User: What surface does this minibinder cover on its target, the transcription elongation factor GreA from Kallipyga?

Target: MEQQKNIITRQGYEELKNKLNYLKTVERPKVTEKIKVARGFGDLSENAEYDAAKEEQSKLEGEIQEIESILERSEIFDKDPATSTGEITLGSEVVVLDKEFDEELTLTIKGVTEANPRSNIISLESPLGKALLGHREGETVLVEAPVGKIEYQILKVIS

Starting binder: QYSEEEREAYYYLLFAMPDPEEKMRRVENGEPVPFIESEEERKKFREINRKLLKKFKEKEKKQ

Modelled complex:
């Protein structure tokens, strides 16, 4: 079986590395200390504080493992401006019209782990990202999403 | 009409969910998903999603 690759920009890769380091050096010691303090209360079999801290530890370690796995299988892709064809690719910035809400949006397409909806950075694997990849200014695409089928018009490919 | 929260939920489904059917199931079950990290946010997002999907179903029936 081929390994699954995480296609990501260099910036996104470095941000994941920084997040992993933060989890390991800041959050992990905090959780370990919570467990240590909770154990100081004695009877662990009826200690809700200890149980909560252990659950927090389990979630944290799962997140650390997930990020480590992502980084291990990451492949950095930065677009090559010298070969720009006007097609939407990973790293593209585009202006689109959402025809359901009749709203213009300026979006940047990045990897799954780089997406930030609050900053209009969409995942290349999301319903909208998949529909936009490979298309050009002036085209209209049909996006299949949990809410239904939605038309998006590509108004401009900035980069 | 859609509330600001409904618009945000709508765009989260379009922008961040690489497998929207699986991610929708996780949200409904209160499970972790990217970009909705706290349990409080997941509960809020789940309620908004239900309202949003109802509105889209009603809109489809009018057409």
């Amino acid at each position: 079986m081929e390994q699954q690759k995480n296609i990501i920009t260099r910036q996104g890769y470095e941000e994941l590395k920084n997040k992993l380091n933060y989890l390991k050096t800041v959050e992990r010691p905090k959780v370990t200390e919570k467990i240590k303090v909770a154990r100081g209360f004695g009877d662990l079999s009826e200690n809700a504080e200890y149980d909560a801290a252990k659950e927090e530890q389990s979630k944290l370690e799962g997140e650390i493992q997930e990020i480590e796995s992502i980084l291990e299988r990451s492949e950095i892709f930065d677009k090559d401006p010298a070969t720009s064809t006007g097609e939407i690719t990973l790293g593209s910035e585009v202006v689109v019209l959402d025809k359901e809400f009749d709203e213009e949006l300026t979006l940047t397409i990045k990897g799954v782990t780089e997406a930030n909806p609050r900053s209009n950075i969409i995942s290349l694997e999301s319903p909208l990202g998949k529909a936009l990849l490979g298309h050009r200014e002036g085209e209209t695409v049909l996006v299949e999403a949990p809410v239904g089928k939605i038309e998006y018009q590509i108004l401009k490919v900035i980069s | 009409q859609y509330s600001e929260e409904e618009r945000e939920a709508y765009y989260y489904l379009l922008f961040a969910m690489p497998d929207p059917e699986e991610k929708m199931r996780r949200v409904e079950n209160g499970e972790p998903v990217p970009f909705i990290e706290s349990e409080e946010e997941r509960k809020k997002f789940r309620e908004i999603n239900r309202k949003l999907l109802k509105k889209f179903k009603e809109k489809e029936k009018k057409q």

Advisor: It covers a hydrophobic stretch of GreA around P117, I122, L128 and V147, bordered by F101 and the acidic D98, E100 and E103. All structures and outcomes here are computed predictions, not measurements. Residues numbered above 63 are the target's, and the rest named here are the binder's. Each design is made from the incumbent, the best so far, and replaces it only by improving on it.

User: Imagine E8P, at a first-helix position with no steady target contact. How would affinity compare?

Advisor: Predicted affinity is lower, and the binder cannot be placed reliably. Proline probably disrupts the helix.

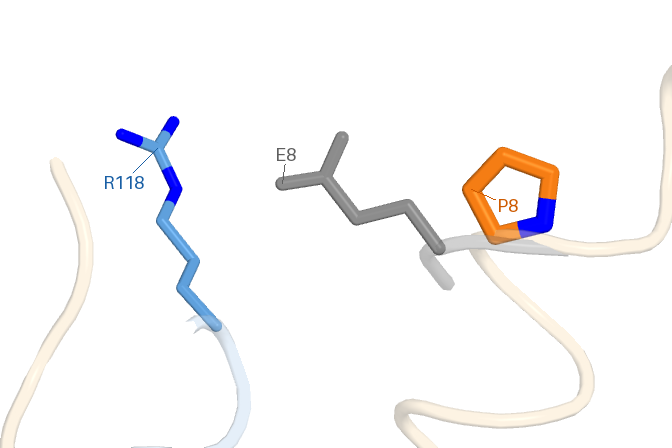
E8P near R118, with the old side chain gray, the new one orange and target residues blue. Only one of the repeated predictions is pictured each time, with dashes for its possible hydrogen bonds; the text counts only contacts that most of the models share.

User: Y11 hydrogen-bonds to E103 and rests on L105. Y11K: keep or toss?

Advisor: Either, as predicted binding is similar, so the incumbent stays. Lysine only grazes L105, P117 and N120, but the pose shifts, and a new R26 salt bridge to E125 may compensate.

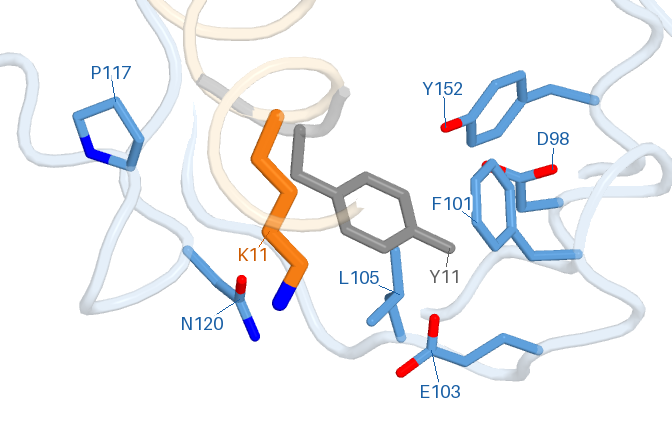
Y11K among E103, L105, P117 and N120.

User: L53 lies against V147. Is L53Y harmful or helpful to the complex?

Advisor: Neither, by prediction. Tyrosine also meets V147, which seems to accept either side chain.

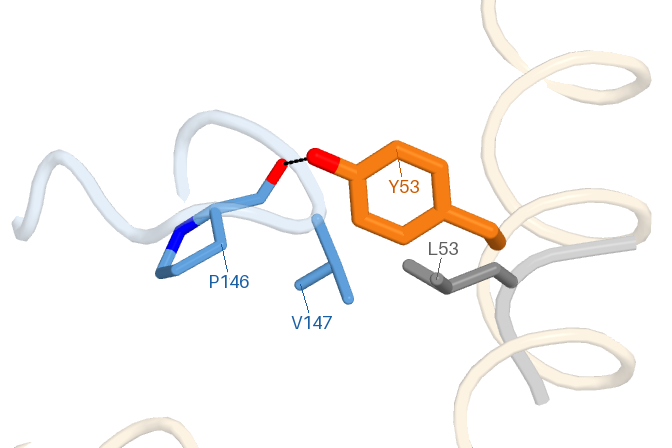
L53Y beside P146 and V147.

User: Y12 and A16 both touch P117. How would affinity compare with Y12V plus A16N?

Advisor: It is expected to be comparable. V12 loses P117 while N16 retains it. Backbone hydrogen bonds to S123 and S126 disappear, perhaps offset by P18 reaching P127 and P146.

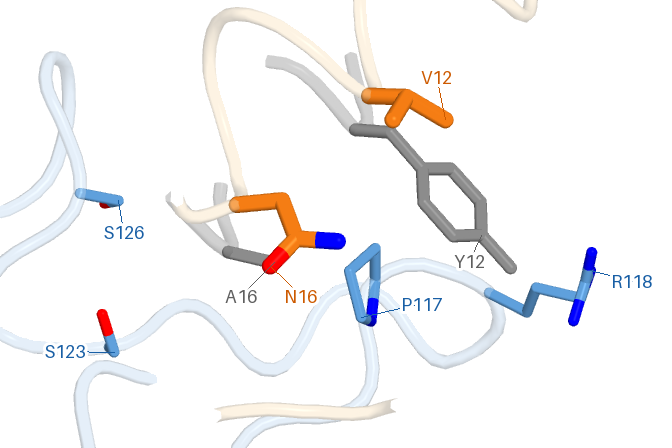
Y12V and A16N near P117, R118, S123 and S126.

User: F15 nestles among L107, P117, I122 and L128, and P18 meets V112 and E125. Keep or toss F15T with P18E?

Advisor: Either; modelled binding hardly moves. Threonine keeps that cluster except L107, which Y11 picks up. E18 sits near the like-charged E125 without evident net cost.

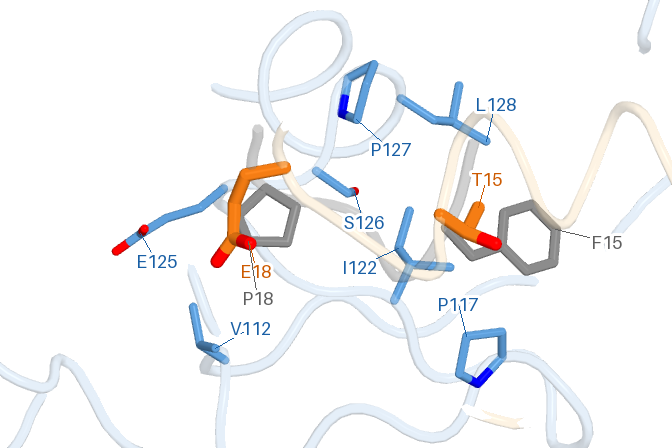
F15T and P18E with P117, I122, E125 and L128.

User: At those same positions, is F15L with P18T harmful or helpful?

Advisor: Harmful in the prediction, with no dependable pose. Neither substitution can be blamed alone, and there are no contacts to explain it.

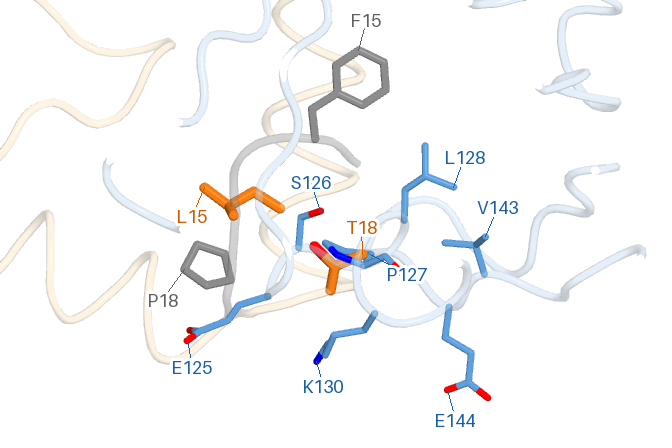
F15L and P18T laid onto the earlier pose, near E125, P127 and L128.

User: Y2 hydrogen-bonds to E100 and leans on F101. What would Y2K do to affinity?

Advisor: Computed affinity falls, and the placement becomes uncertain. Lysine could pair with E100, but probably cannot replace a ring against F101.

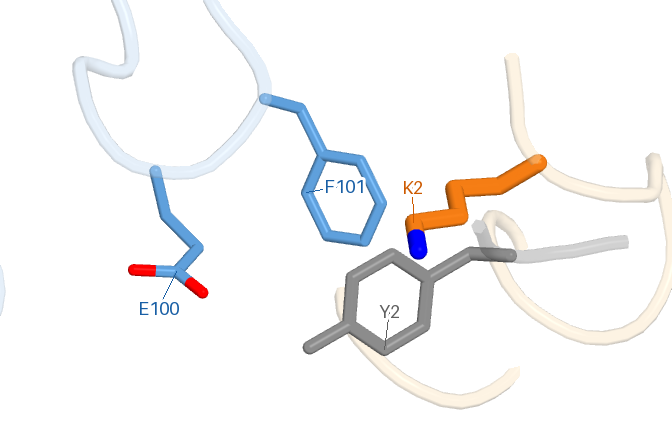
Y2K beside E100 and F101.

User: F15 occupies its hydrophobic cluster, and L52 touches V147. Keep or toss F15Y with L52Y?

Advisor: Toss; predicted binding worsens, and no convincing pose emerges. Burying a hydroxyl at 15 could be costly, though Y52 could equally be responsible.

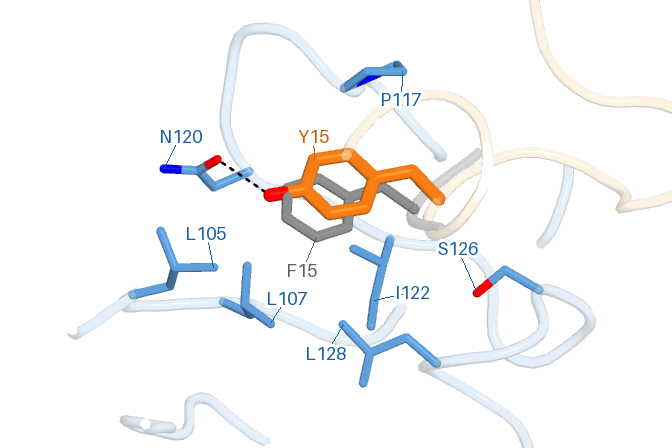
F15Y among L107, P117, I122 and L128.

User: F56, in the third helix, lies against E100 and V147. Does F56M harm or help?

Advisor: It is modelled as roughly neutral. Methionine reaches both partners, suggesting that a flexible hydrophobic chain can stand in for this ring.

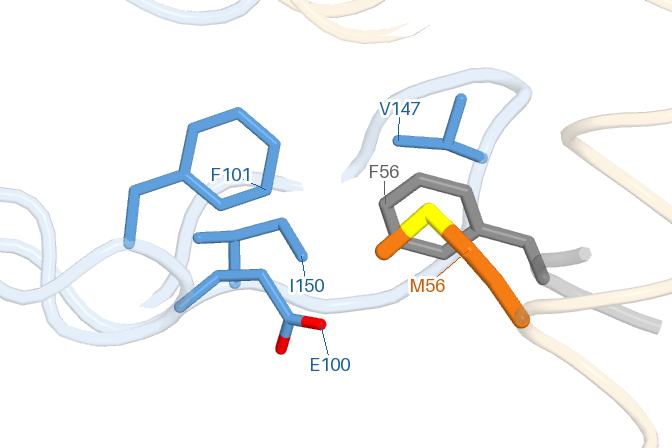
F56M near E100, F101, V147 and I150.

User: L13 only brushes P127 and V147. Picture L13Y: how does affinity compare?

Advisor: Predicted affinity is about unchanged. Tyrosine reaches P146 as P20 loses it, possibly an even trade.

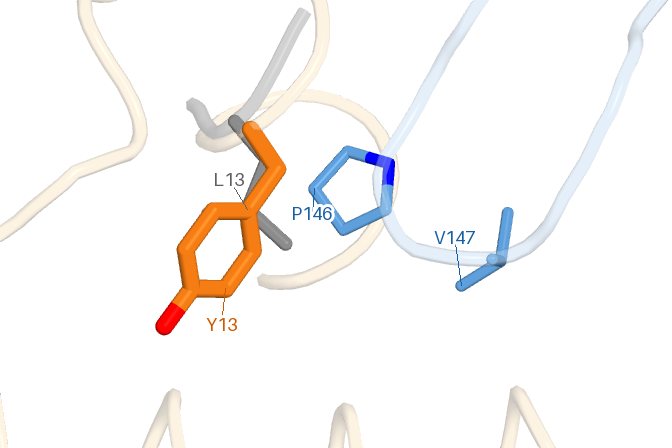
L13Y beside P146 and V147.

User: K59 forms a salt bridge with E100. Keep or toss K59Y?

Advisor: Toss; binding is expected to weaken. No reliable pose remains, plausibly because tyrosine cannot supply the positive charge this acidic edge favors.

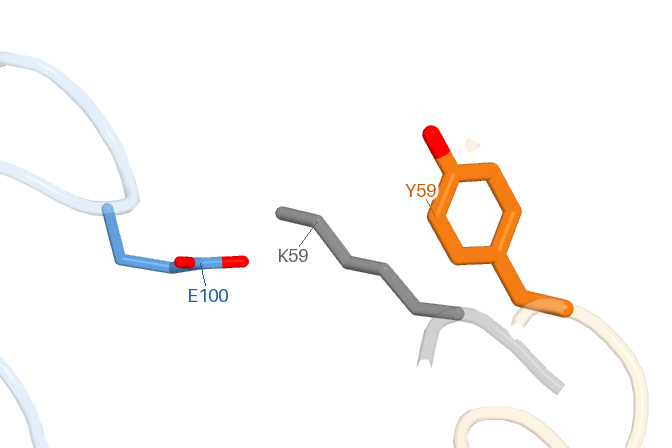
K59Y beside E100.

User: Back to Y2, on E100 and F101. Is Y2F harmful or helpful?

Advisor: Helpful, by prediction, and this design becomes the incumbent. Phenylalanine keeps F101 and gives up the E100 hydrogen bond. Taken with Y2K, this suggests the ring matters and the hydroxyl is dispensable.

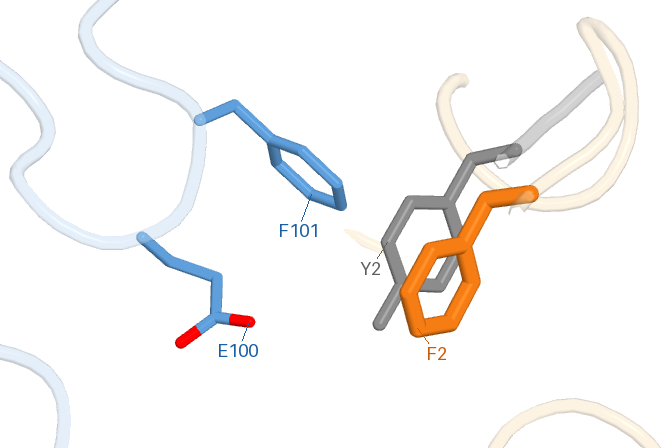
Y2F beside E100 and F101.

User: F15 still fills its cluster, and R26 now pairs with E125. Imagine F15W with R26D: what happens to affinity?

Advisor: Computed affinity is comparable. The pose shifts, and tryptophan adds L105, N120 and backbone hydrogen bonds to S123 and S126, while D26 loses the salt bridge. The effects may cancel.

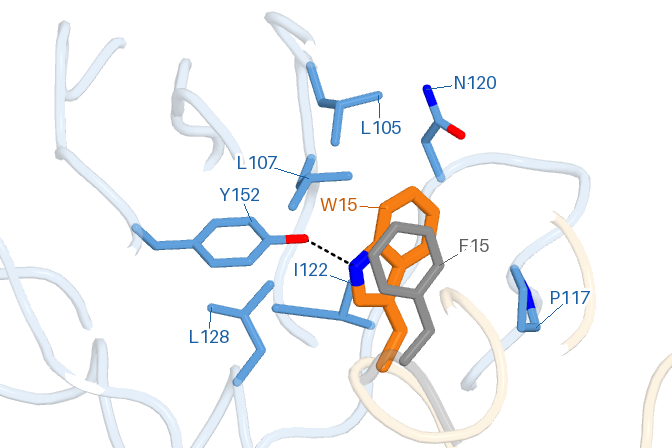
F15W among L105, L107, P117, N120, I122 and L128.

User: K23, in the second helix, has no lasting target contact. Keep or toss K23Y?

Advisor: Keep; predicted binding improves, giving a new incumbent. Tyrosine makes no steady contact either, but Y12 gains a hydrogen bond to R118 and P20 meets P127. The effect seems indirect, and the contacts leave its cause unclear.

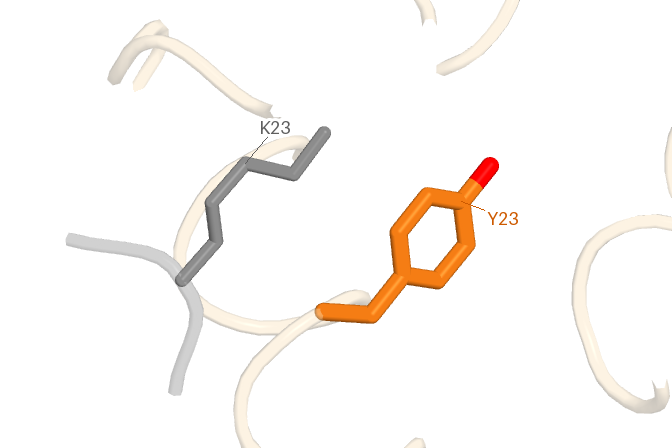
K23Y, with the old binder laid onto the new pose and no target residue near enough to draw.

User: F15 contacts L107, P117, I122 and L128, and M24 touches P146. Is F15V with M24V harmful or helpful?

Advisor: Helpful as modelled, so both carry forward. V15 retains all but L107, and V24 retains P146. Y11 trades its E103 hydrogen bond for one to N120 and settles against L107 and P117. Valine may make room for it, though neither substitution is isolated.

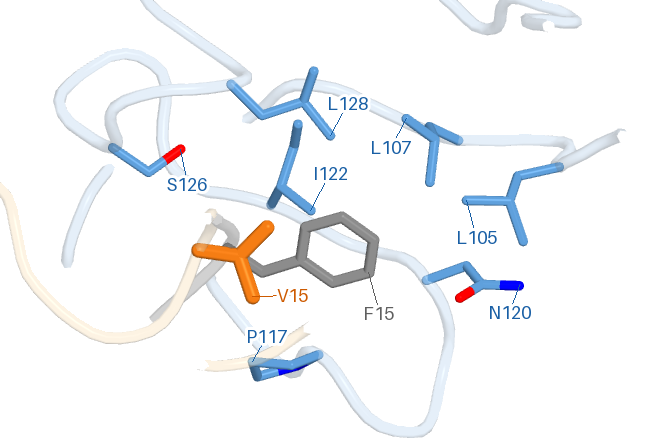
F15V among L107, P117, N120, I122 and L128.

User: E8 now forms a salt bridge with R118, and P18 rests on E125. How would affinity compare with E8I plus P18I?

Advisor: Predicted affinity is far lower. I8 loses the bridge, and I18 merely skims E125, P127 and K130. Losing the charge pair, the loop's rigid proline, or both could explain it.

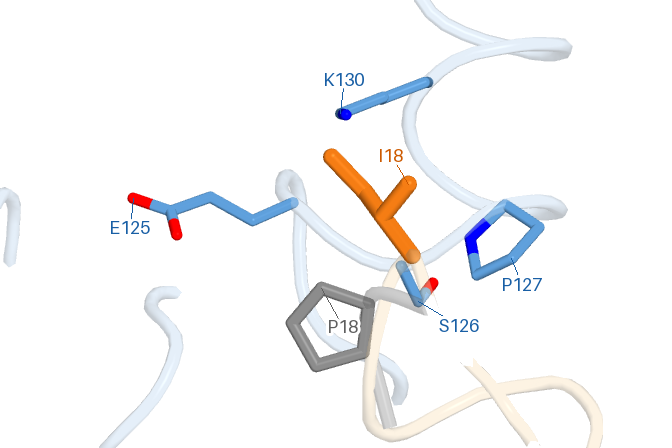
P18I near E125, S126, P127 and K130.

User: Y11 touches L107 and P117 and hydrogen-bonds to N120. Keep or toss Y11V?

Advisor: Either; computed binding is similar, so the incumbent stays. Valine loses those contacts, suggesting they contribute less than their appearance implies.

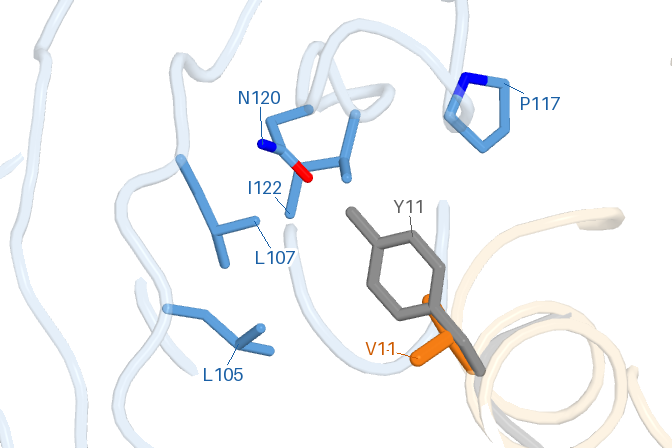
Y11V near L107, P117 and N120.

User: F35, in a loop, covers A115 and P117. Does F35W harm or help?

Advisor: It is predicted to harm. Tryptophan keeps P117 and exchanges A115 for R118, including a backbone hydrogen bond, while P18 loses E125 and E21 loses P146. The larger ring may unsettle the fit elsewhere.

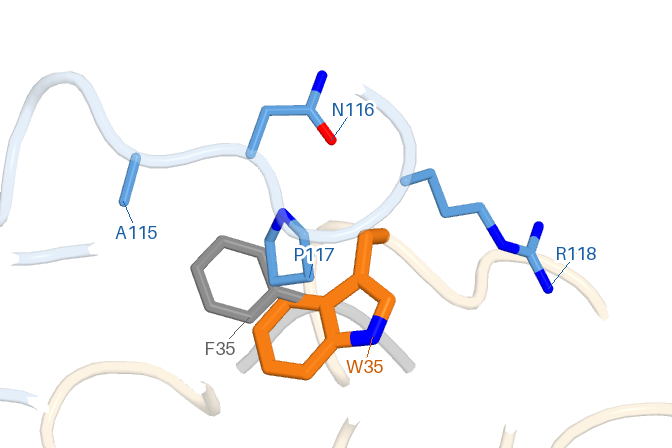
F35W beside A115, N116, P117 and R118.

User: V15 sits against P117, I122 and L128. Imagine V15I: how does affinity compare?

Advisor: Expected affinity is roughly unchanged, so valine stays. Isoleucine keeps the same partners and apparently fits, although Y11 and Y12 lose their hydrogen bonds to N120 and R118.

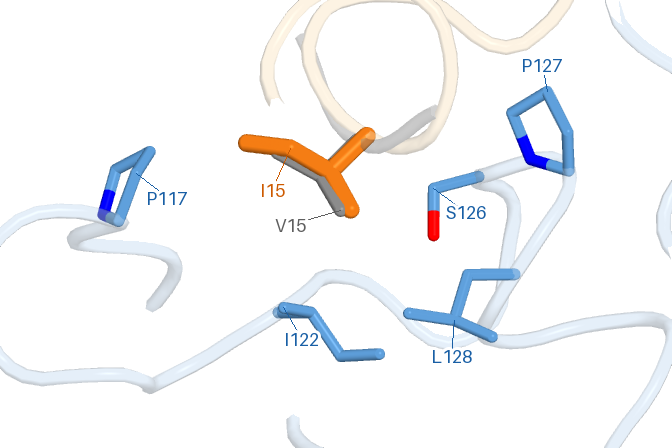
V15I among P117, I122 and L128.

User: Which design is best overall?

Advisor: The one carrying Y2F, F15V, K23Y and M24V, predicted to be far better than the start, with a confidently modelled interface.

Its sequence: QFSEEEREAYYYLLVAMPDPEEYVRRVENGEPVPFIESEEERKKFREINRKLLKKFKEKEKKQ

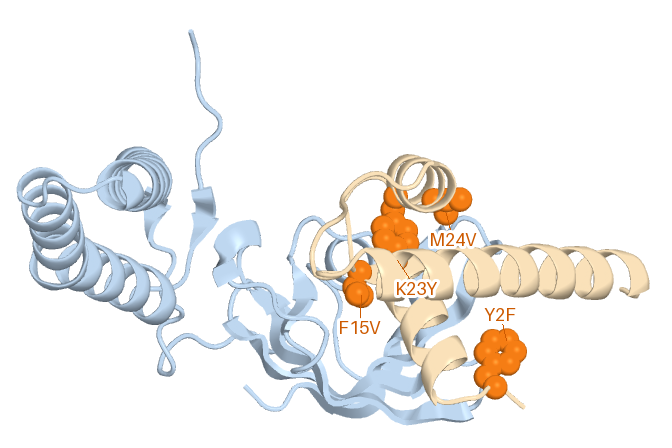
The final complex, with the target pale blue, the binder pale orange and side chains that differ from the start as orange spheres.

User: What does this target want from a binder?

Advisor: The predictions favor a hydrophobic center with complementary charges around it. Position 15 faces P117, I122 and L128, where valine and isoleucine do about equally well. Other replacements there come paired with second substitutions and follow no simple size rule. Position 2 favors a ring against F101, preferably phenylalanine, and position 35 favors phenylalanine over tryptophan near A115 and P117.

At the edges, the predictions support K59 opposite E100, and retaining both E8, opposite R118, and P18. R7, Y10, L14 and E41 also contact the target, but are untested. Around V147, leucine or tyrosine serves at 53 and phenylalanine or methionine at 56. Position 11 is tolerant, and tyrosine at 23 helps without steady contact.

They argue against proline at 8 in the first helix, lysine at 2, tyrosine at 59, and isoleucine at both 8 and 18.